A nanobody against the bacterial 30S ribosomal protein S23

The target is the 30S ribosomal protein S23 from bacteria, and the binder is a nanobody; residues are numbered sequentially along each chain as shown.

Target sequence: MYTDFTQMPVWKKGMDIAVDVFFISNSLPRKEDYALTSQIRRSAESISANISEGFGRAETKDKTMFYKFSRGYETKNHLIYGNLVRYFELEKTQIIIAQIERLIHELNKIIKTLESNLPPTSHP

Starting nanobody: QVQLQESGGGLVQAGGSLRLSCAASGSSISRYASTWYRQAPGKQREWVATMNLDGRTGYASSVEGRFTLSRDNAKNTVYLQMNSLKPEDTAVYYCNLGRGRVHYWGQGTQVTVSS

The predicted pose of the binder on its target:
């Protein structure tokens, strides 16, 4: 059992994704500062933020909603768009997307386990 | 440090609407996920709705389509718009602001829906 969210592998992976997104977005033109740059960085950081929030929740339905929101689909969408408009190199984009897909897989396992205990009477 | 005050509850006829407010002081609501719970007499506290850190919302099946979360960062307030109210919505409604292990609770506001 984890005693803190920073010990969770999914939290660590979410943070690694956010860091990688920070660096891939460094090369974006300044016209994107308040568009793609801000949107992709916000969505990527929210992955680990939602995992930490889900960890702290007692109610199973509430907890699973946060883990569902932490799966990084929005970040994956921004990465695909950024590559299609030639802001991001394909290889770097695919590396980050592969990390997101691994994260989704692990979060879906956690969500499935939690949902097997609905309604949320699984709390002590 | 953070304090929450719910308001907007009251008595309303079935089919009516109410808007609950959760005013925060001591910190910005934008730093937290916002959650509404409710508890009817003799029942366990029930999750109603959550707005996550990036403003996306989730709702319990019993209220989806009738209740809407929103927030106003300038007023530091979270809102729960409750439409098409039913007698089974009768409960004390509680606001929660949370981030990780840190959670703040309001005192609750009574909602009573008469048939």
């Amino acid at each position: 059992m984890y005693t803190d969210f920073t010990q969770m592998p999914v939290w660590k992976k979410g943070m690694d994704i956010a860091v990688d997104v920070f660096f891939i977005s460094n090369s974006l033109p300044r016209k994107e500062d308040y568009a793609l740059t801000s949107q992709i960085r916000r969505s990527a950081e929210s992955i680990s933020a939602n995992i930490s929030e889900g960890f702290g929740r007692a109610e199973t339905k509430d907890k699973t909603m946060f883990y569902k929101f932490s799966r990084g689909y929005e970040t994956k969408n921004h990465l695909i768009y950024g590559n299609l408009v030639r802001y991001f190199e394909l290889e770097k984009t695919q590396i980050i997307i592969a990390q997101i897909e691994r994260l989704i897989h692990e979060l879906n396992k956690i969500i499935k386990t939690l949902e097997s205990n609905l309604p949320p009477t699984s709390h002590p | 440090q953070v304090q929450l005050q719910e308001s907007g509850g009251g008595l309303v006829q079935a089919g009516g609407s109410l808007r609950l407010s959760c005013a925060a002081s001591g910190s910005s609501i934008s730093r937290y996920a916002s959650t509404w719970y409710r508890q009817a007499p003799g029942k366990q506290r029930e999750w109603v709705a959550t707005m996550n850190l990036d403003g996306r919302t989730g709702y319990a099946s019993s209220v989806e389509g009738r209740f809407t979360l929103s927030r106003d960062n300038a007023k530091n307030t979270v809102y729960l718009q409750m439409n098409s109210l039913k007698p089974e919505d009768t409960a004390v409604y509680y606001c929660n602001l949370g981030r990780g292990r840190v959670h703040y609770w309001g005192q609750g506001t009574q909602v009573t829906v008469s048939s």

Every structure and every effect on binding described here is computed, and none has been measured in the laboratory.

Round 1 makes two changes to the starting design, D54N in CDR2 and N96L in CDR3. D54 hydrogen-bonds to the target's S46, while N96 only grazes the target's R57. The pair is predicted to leave the hold of the binder on the target, versus the parent, tighter. N54 keeps the bond to S46 and also packs against the target's R42; L96 still only grazes R57. An uncharged amide can keep a polar contact that the acid made, which may help, but the two changes are not separated. Both are carried forward.

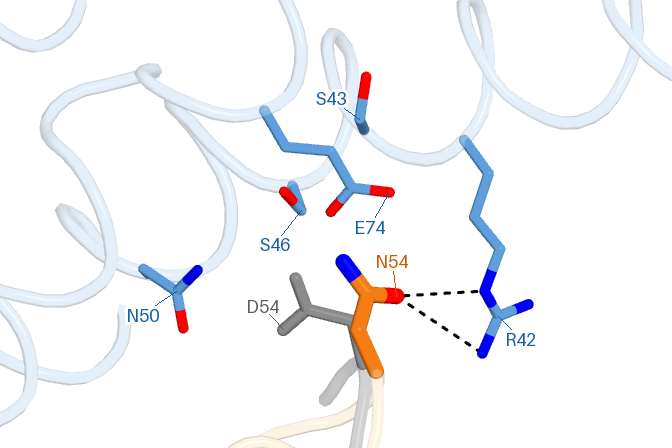
D54N in close-up, with the old side chain in gray, the new one in orange and the target's R42, S43, S46, N50 and E74 in blue. Throughout, dashed lines are the polar contacts of just the one model drawn; some don't hold up in repeat predictions, and the text doesn't count them.

Round 2 applies N54D + G100A + R101S. In the parent, N54 touches the target's R42 and S46, G100 in CDR3 makes a backbone hydrogen bond to the target's E53, and the side chain of R101 bonds to the backbone of the target's T3. Taken together, the three changes appear to disfavor binding strongly, by prediction. D54 keeps S46 but now sits near the target's E74, and the two negative charges probably repel. A100 keeps the bond to E53 and gains packing on the target's F5, while S101 reaches nothing steadily. The parent stays as it was.

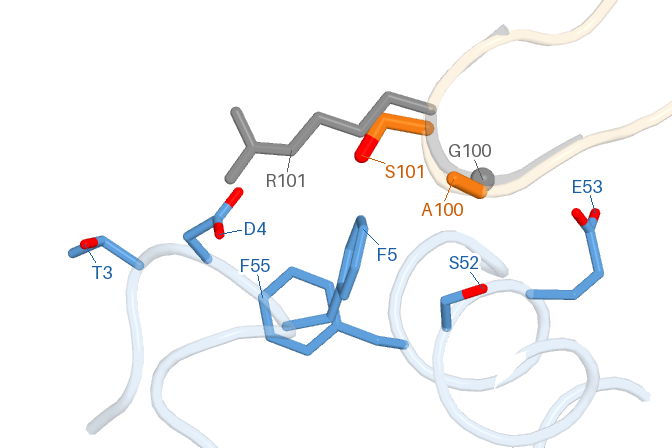
G100A and R101S beside the target's T3, D4, F5, S52, E53 and F55.

Round 3 pairs N54D with H103Q. N54 has the contacts just described, and H103, in CDR3, packs on the target's R57. Predicted call: the pair reduces binding, plainly but less drastically than the changes of round 2. D54 again keeps S46 and again lies close to the like charge of E74, a plausible cost. Q103 exchanges its packing on R57 for a side-chain hydrogen bond to the backbone of the target's G56. Neither change is kept.

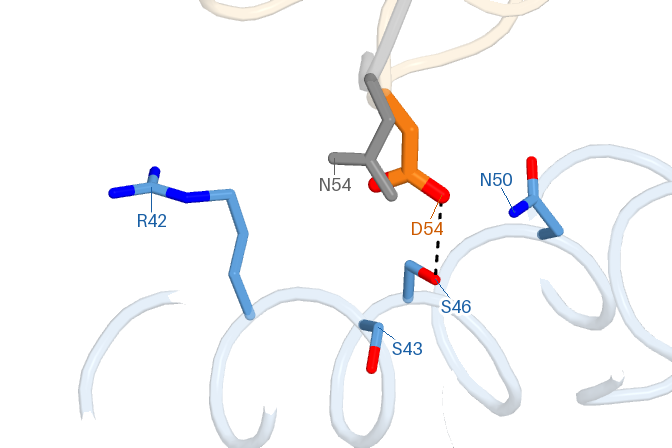
N54D beside the target's R42, S43, S46 and N50.

Round 4 changes two CDR3 residues, L96I + R99F. L96 grazes the target's R57, and R99 makes a backbone hydrogen bond to the target's E53. The pair is predicted to leave the hold of the binder on the target, versus the parent, much looser. The model does not settle on a reliable placement for this variant, so its contacts cannot be read and the cause stays open. The parent is unchanged.

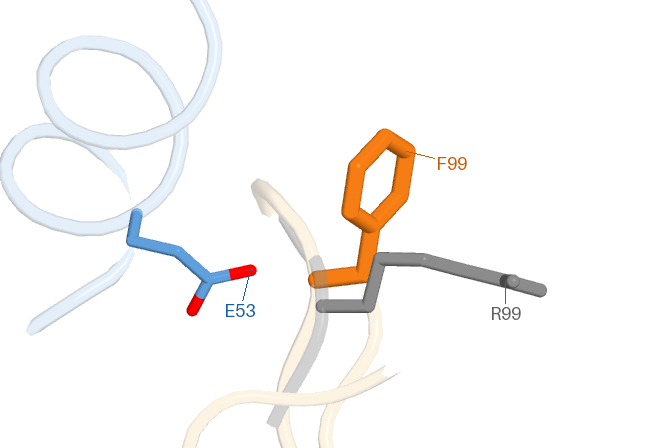
R99F beside the target's E53.

Round 5 brings A33P in CDR1, R56I in CDR2 and R101K in CDR3. In the parent, A33 packs on the target's E53 and F66, R56 lies against the target's F69, and R101 bonds to the backbone of T3. Taken together, these changes appear to disfavor binding by a wide margin, again a prediction. No trustworthy pose comes with the result. Proline stiffens the backbone, which may disturb CDR1, but the other two changes could matter as much. All three are dropped.

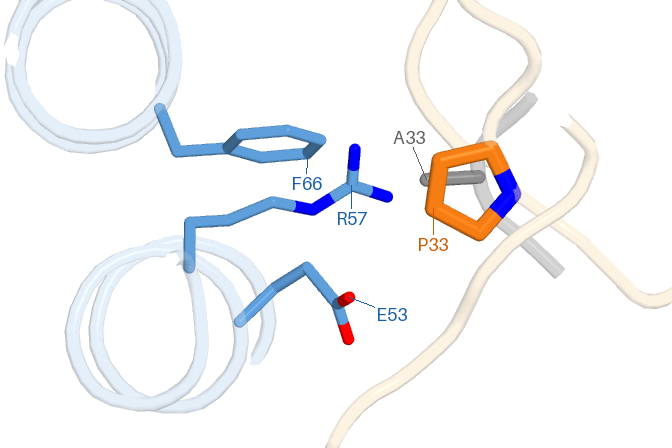
A33P beside the target's E53, R57 and F66.

Round 6 combines N52R in CDR2 with G98D and G100A in CDR3. N52 packs on the target's F69, G98 lightly touches the target's E53 and R57, and G100 holds E53 through its backbone. Predicted call: the set greatly reduces binding. The variant's own contacts are too uncertain to interpret. One possible factor is that D98 puts a negative charge where the parent's glycine lies near the acidic E53. The parent stands.

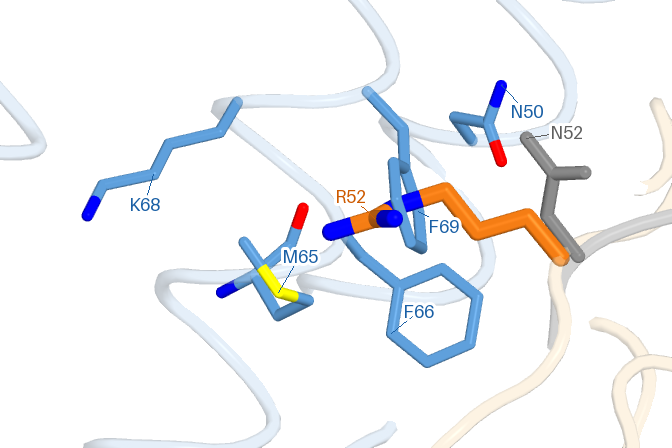
N52R, with the variant laid onto the earlier design's pose, beside the target's N50, M65, F66, K68 and F69.

Round 7 introduces two aromatic residues, T35Y in CDR1 and T57F in CDR2. T35 hydrogen-bonds to the target's R57, and the binder's own T57 brushes the target's F69. The two changes are predicted to leave the hold of the binder on the target, versus the parent, far looser. The modelled placement is again unreliable. Both new side chains are much bulkier than threonine, so crowding is a reasonable guess, though not one the contacts can confirm. Neither is kept.

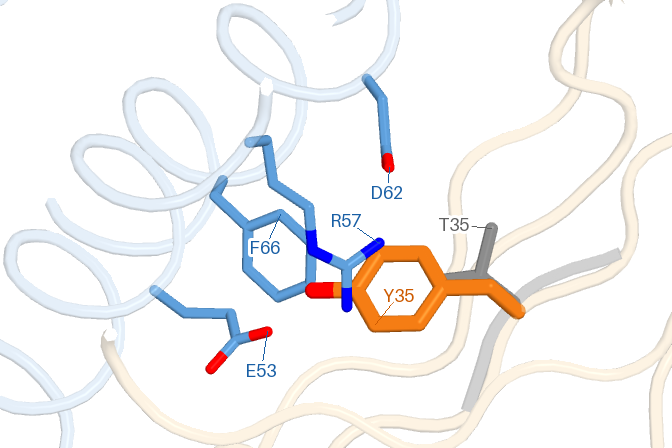
T35Y, with the variant laid onto the earlier design's pose, beside the target's E53, R57, D62 and F66.

Round 8 makes four changes, L53D + R56K + T57Q in CDR2 and R101S in CDR3. L53 has no steady contact, R56 packs on the target's F69, T57 brushes the same phenylalanine, and R101 bonds to the backbone of T3. Taken together, the four appear to favor binding, in the model's estimate. Yet K56 still packs on F69, Q57 still brushes it, D53 touches nothing steadily, and S101 loses the bond to T3. The contacts therefore do not explain the gain. All four changes enter the parent.

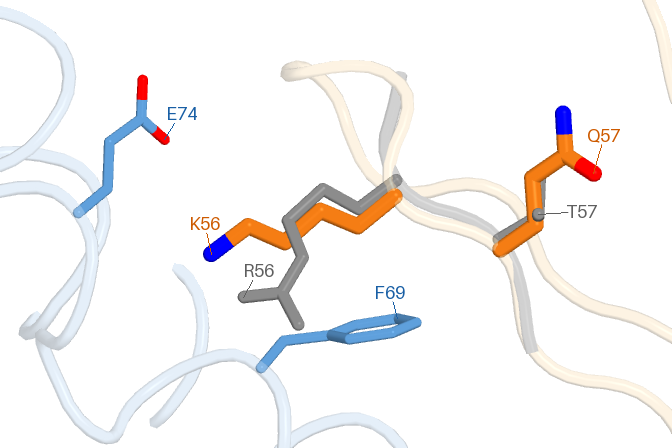
R56K and T57Q beside the target's F69 and E74.

Round 9 applies D53A + K56Q in CDR2 and G100A in CDR3. D53 is without steady contact, K56 packs on F69, and G100 makes its backbone bond to E53. Predicted call: the set enhances binding. Q56 stays on F69 and A53 remains free of contact. A100 keeps the backbone bond and adds packing on F5, while H103 gains a hydrogen bond to E53. The small nonpolar side chain of alanine suits an aromatic neighbor, although the same contact appeared in round 2 without rescuing that set. The three changes are carried forward.

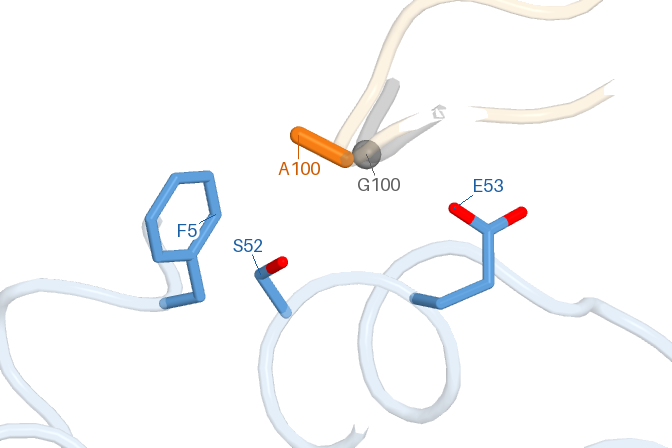
G100A beside the target's F5, S52 and E53.

Round 10 takes N54Y + G58L in CDR2 and L96G + G98Q in CDR3. N54 packs on R42 and bonds to S46, G58 brushes the target's M65 and F69, L96 grazes R57, and G98 lightly touches E53 and R57. The four are predicted to leave the hold of the binder on the target, versus the parent, much looser. With no dependable pose, the fault cannot be assigned. Both glycines gain sizeable side chains, which may not fit. The parent remains.

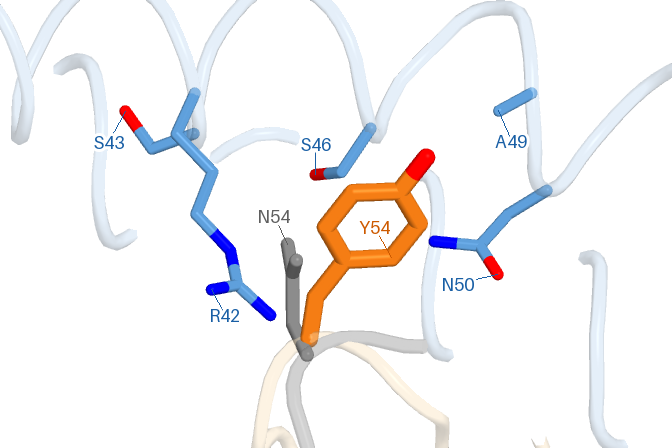
N54Y beside the target's R42, S43, S46, A49 and N50.

Round 11 changes T35A in CDR1, T50N in CDR2, and L96V + R99N in CDR3. T35 bonds to the target's R57, T50 packs on the target's F66, L96 grazes R57, and R99 bonds to E53 through its backbone. Taken together, they appear to disfavor binding heavily, as predicted. The pose is not reliable enough to give new contacts. Alanine cannot make the side-chain hydrogen bond that T35 makes, which may be part of the loss. Nothing is carried forward.

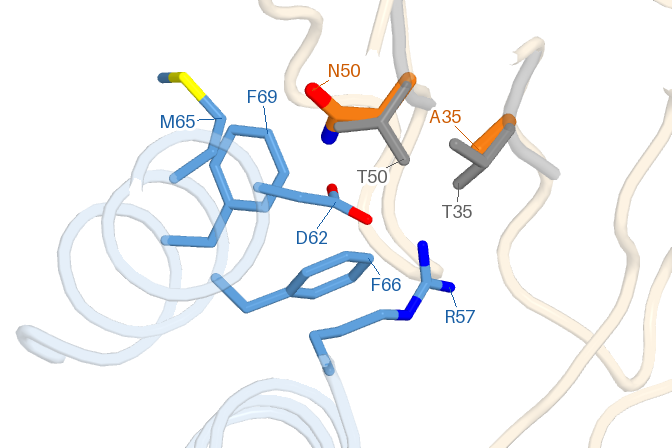
T50N and T35A, with the variant laid onto the earlier design's pose, beside the target's R57, D62, M65, F66 and F69.

Round 12 returns to N54D + H103Q, the pair from round 3, on the present parent. N54 touches R42 and S46, and H103 now bonds to E53. Predicted call: here the pair enhances binding. D54 forms a salt bridge with R42 while keeping S46, and Q103 bonds to the backbone of G56. Elsewhere, the binder's Y37 packs on the target's E59 and D62, and S101 bonds to the backbone of the target's S52. The opposite charges of D54 and R42 probably help in this setting. Both changes join the parent.

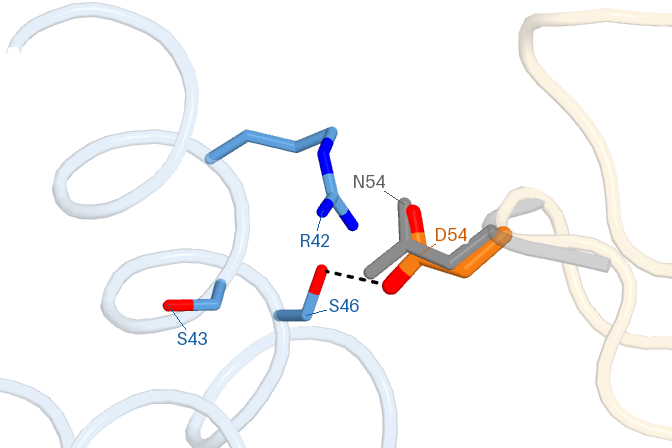
N54D beside the target's R42, S43 and S46.

Round 13 makes two CDR2 changes, N52S + D54Y. N52 packs on F69 and hydrogen-bonds to the target's N50, while D54 holds R42 and S46. The pair is predicted to leave the hold of the binder on the target, versus the parent, tighter. S52 keeps F69 but not N50, whose bond passes to Q56. Y54 packs across R42, S46 and A49, a broader contact that likely repays the lost salt bridge. T50 gives up a bond to D62. Both changes are kept.

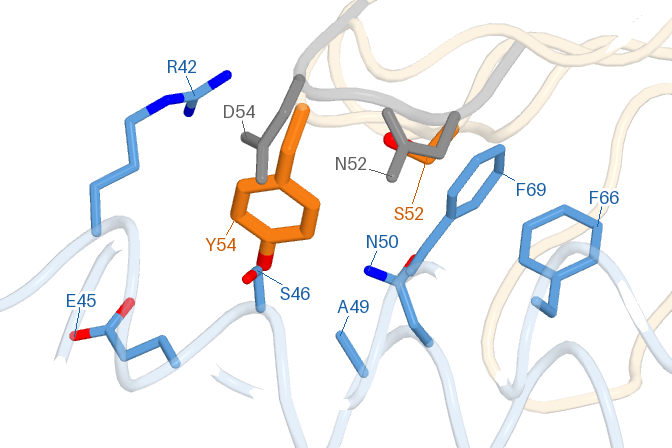
D54Y and N52S beside the target's R42, E45, S46, A49, N50, F66 and F69.

Round 14 replaces two glycines, G58A in CDR2 and G98F in CDR3. G58 brushes M65 and F69, and G98 lightly touches E53 and R57. Taken together, the changes appear to disfavor binding strongly, on the model's reckoning. The contacts are again unresolved. Phenylalanine is far larger than glycine, so crowding at position 98 is plausible, but G58A is not cleared. The parent is retained.

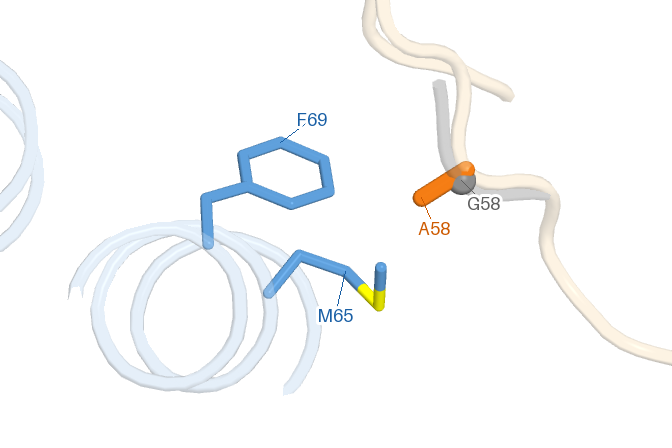
G58A, with the variant laid onto the earlier design's pose, beside the target's M65 and F69.

Round 15 pairs T35P in CDR1 with Y54F in CDR2. T35 bonds to the target's R57, and Y54 packs on R42, S46 and A49. Predicted call: the pair greatly reduces binding. F54 keeps all of the tyrosine's packing, whereas P35 only grazes R57 and D62. Contacts elsewhere also go, including the backbone bond from R99 to E53 and the packing of A100 on F5. Proline's side chain cannot replace the threonine's hydrogen bond, a likely part of the loss. Neither change is kept.

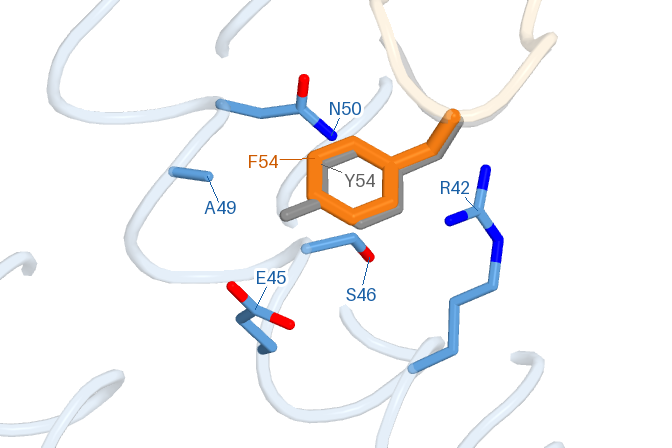
Y54F beside the target's R42, E45, S46, A49 and N50.

Round 16 applies R99P + A100L in CDR3. R99 and A100 both make backbone hydrogen bonds to E53, and A100 also packs on F5. The two changes are predicted to leave the hold of the binder on the target, versus the parent, far looser. P99 only grazes E53 and L100 has no steady contact; Y37 and W47 lose contacts too. A rigid proline and a bulkier leucine probably disturb a stretch that binds through its backbone. The parent stays.

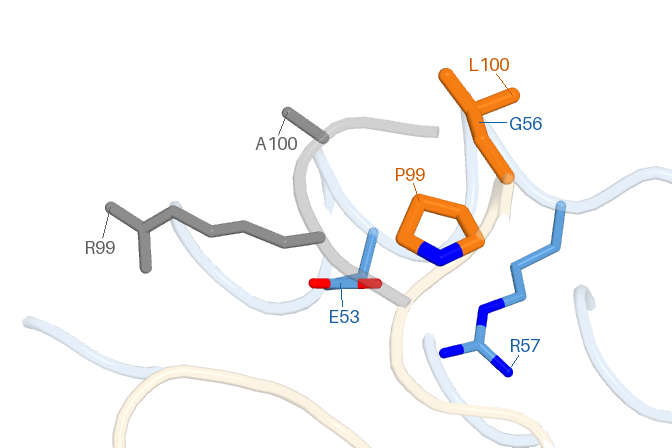
A100L and R99P, with the old binder laid onto the new pose, beside the target's E53, G56 and R57.

Round 17 makes four changes, Y54D in CDR2 and L96N + S101G + Q103H in CDR3. Y54 packs on R42, S46 and A49, L96 grazes R57, S101 bonds to the target's S52, E53 and G56, and Q103 bonds to the backbone of G56. Taken together, they appear to disfavor binding by a large margin, as modelled. D54 loses R42 and A49 and lies near the like charge of E74; G101 only grazes E53; H103 packs on R57. Glycine has no side chain to replace the serine's bonds, one likely cost among several. None of the four is carried forward.

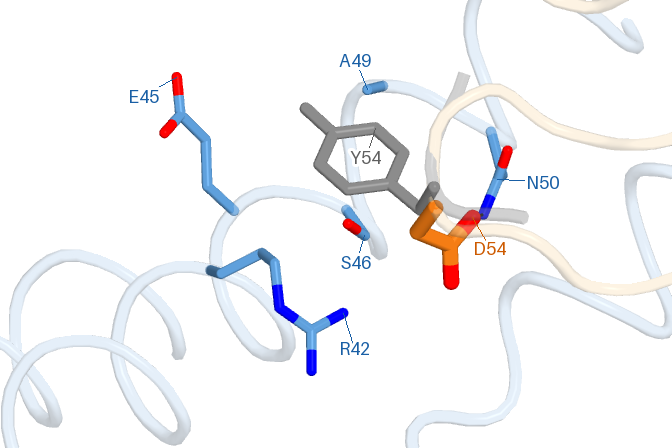
Y54D beside the target's R42, E45, S46, A49 and N50.

The best design overall is therefore the one from round 13, predicted to bind far better than the starting nanobody.

Final nanobody: QVQLQESGGGLVQAGGSLRLSCAASGSSISRYASTWYRQAPGKQREWVATMSAYGQQGYASSVEGRFTLSRDNAKNTVYLQMNSLKPEDTAVYYCLLGRASVQYWGQGTQVTVSS

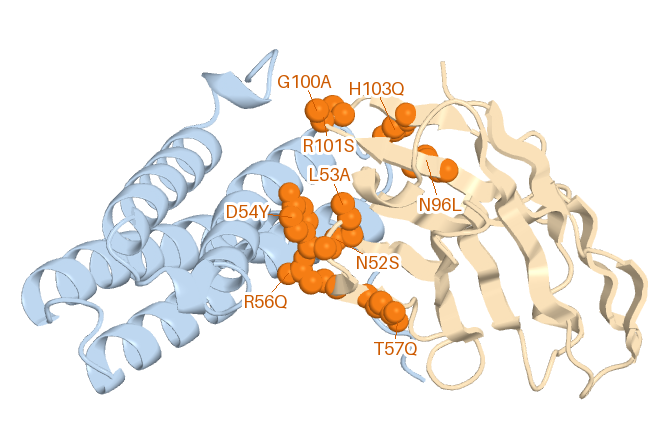
The whole final complex, with the target in pale blue, the binder in pale orange and the side chains that differ from the start shown as orange spheres.

What this target wants from a binder, as far as the predictions go, is a close fit around its F66 and F69, polar partners for R57 and D62, and a CDR3 that holds E53 through its backbone. They favor threonine at 35, where tyrosine, alanine and proline all fall in losing sets, and small residues at 33, 50 and 52. Framework Y37 and W47 hold the region around E59 and D62 and are never changed. At 56, glutamine serves well, packing on F69 while bonding to N50. At 54, a broad aromatic that can cover R42, S46 and A49 looks best in the final setting, but tyrosine also appears in a losing set, and aspartate wins or loses with its surroundings.

In CDR3, the predictions favor keeping R99, alanine at 100 beside F5, serine at 101 and glutamine at 103, though the last three each appear in losing sets as well. Leucine at 96 is the safest choice seen, despite its slight contact. Glycine at 58 and 98 is best left alone, since every set that replaces either one fares far worse. Proline at 33, 35 or 99 and bulk at 100 are also best avoided. Because no change is tried alone, these remain leanings, and the pair N54D + H103Q, which loses in one parent and wins in another, shows how far each depends on its neighbors.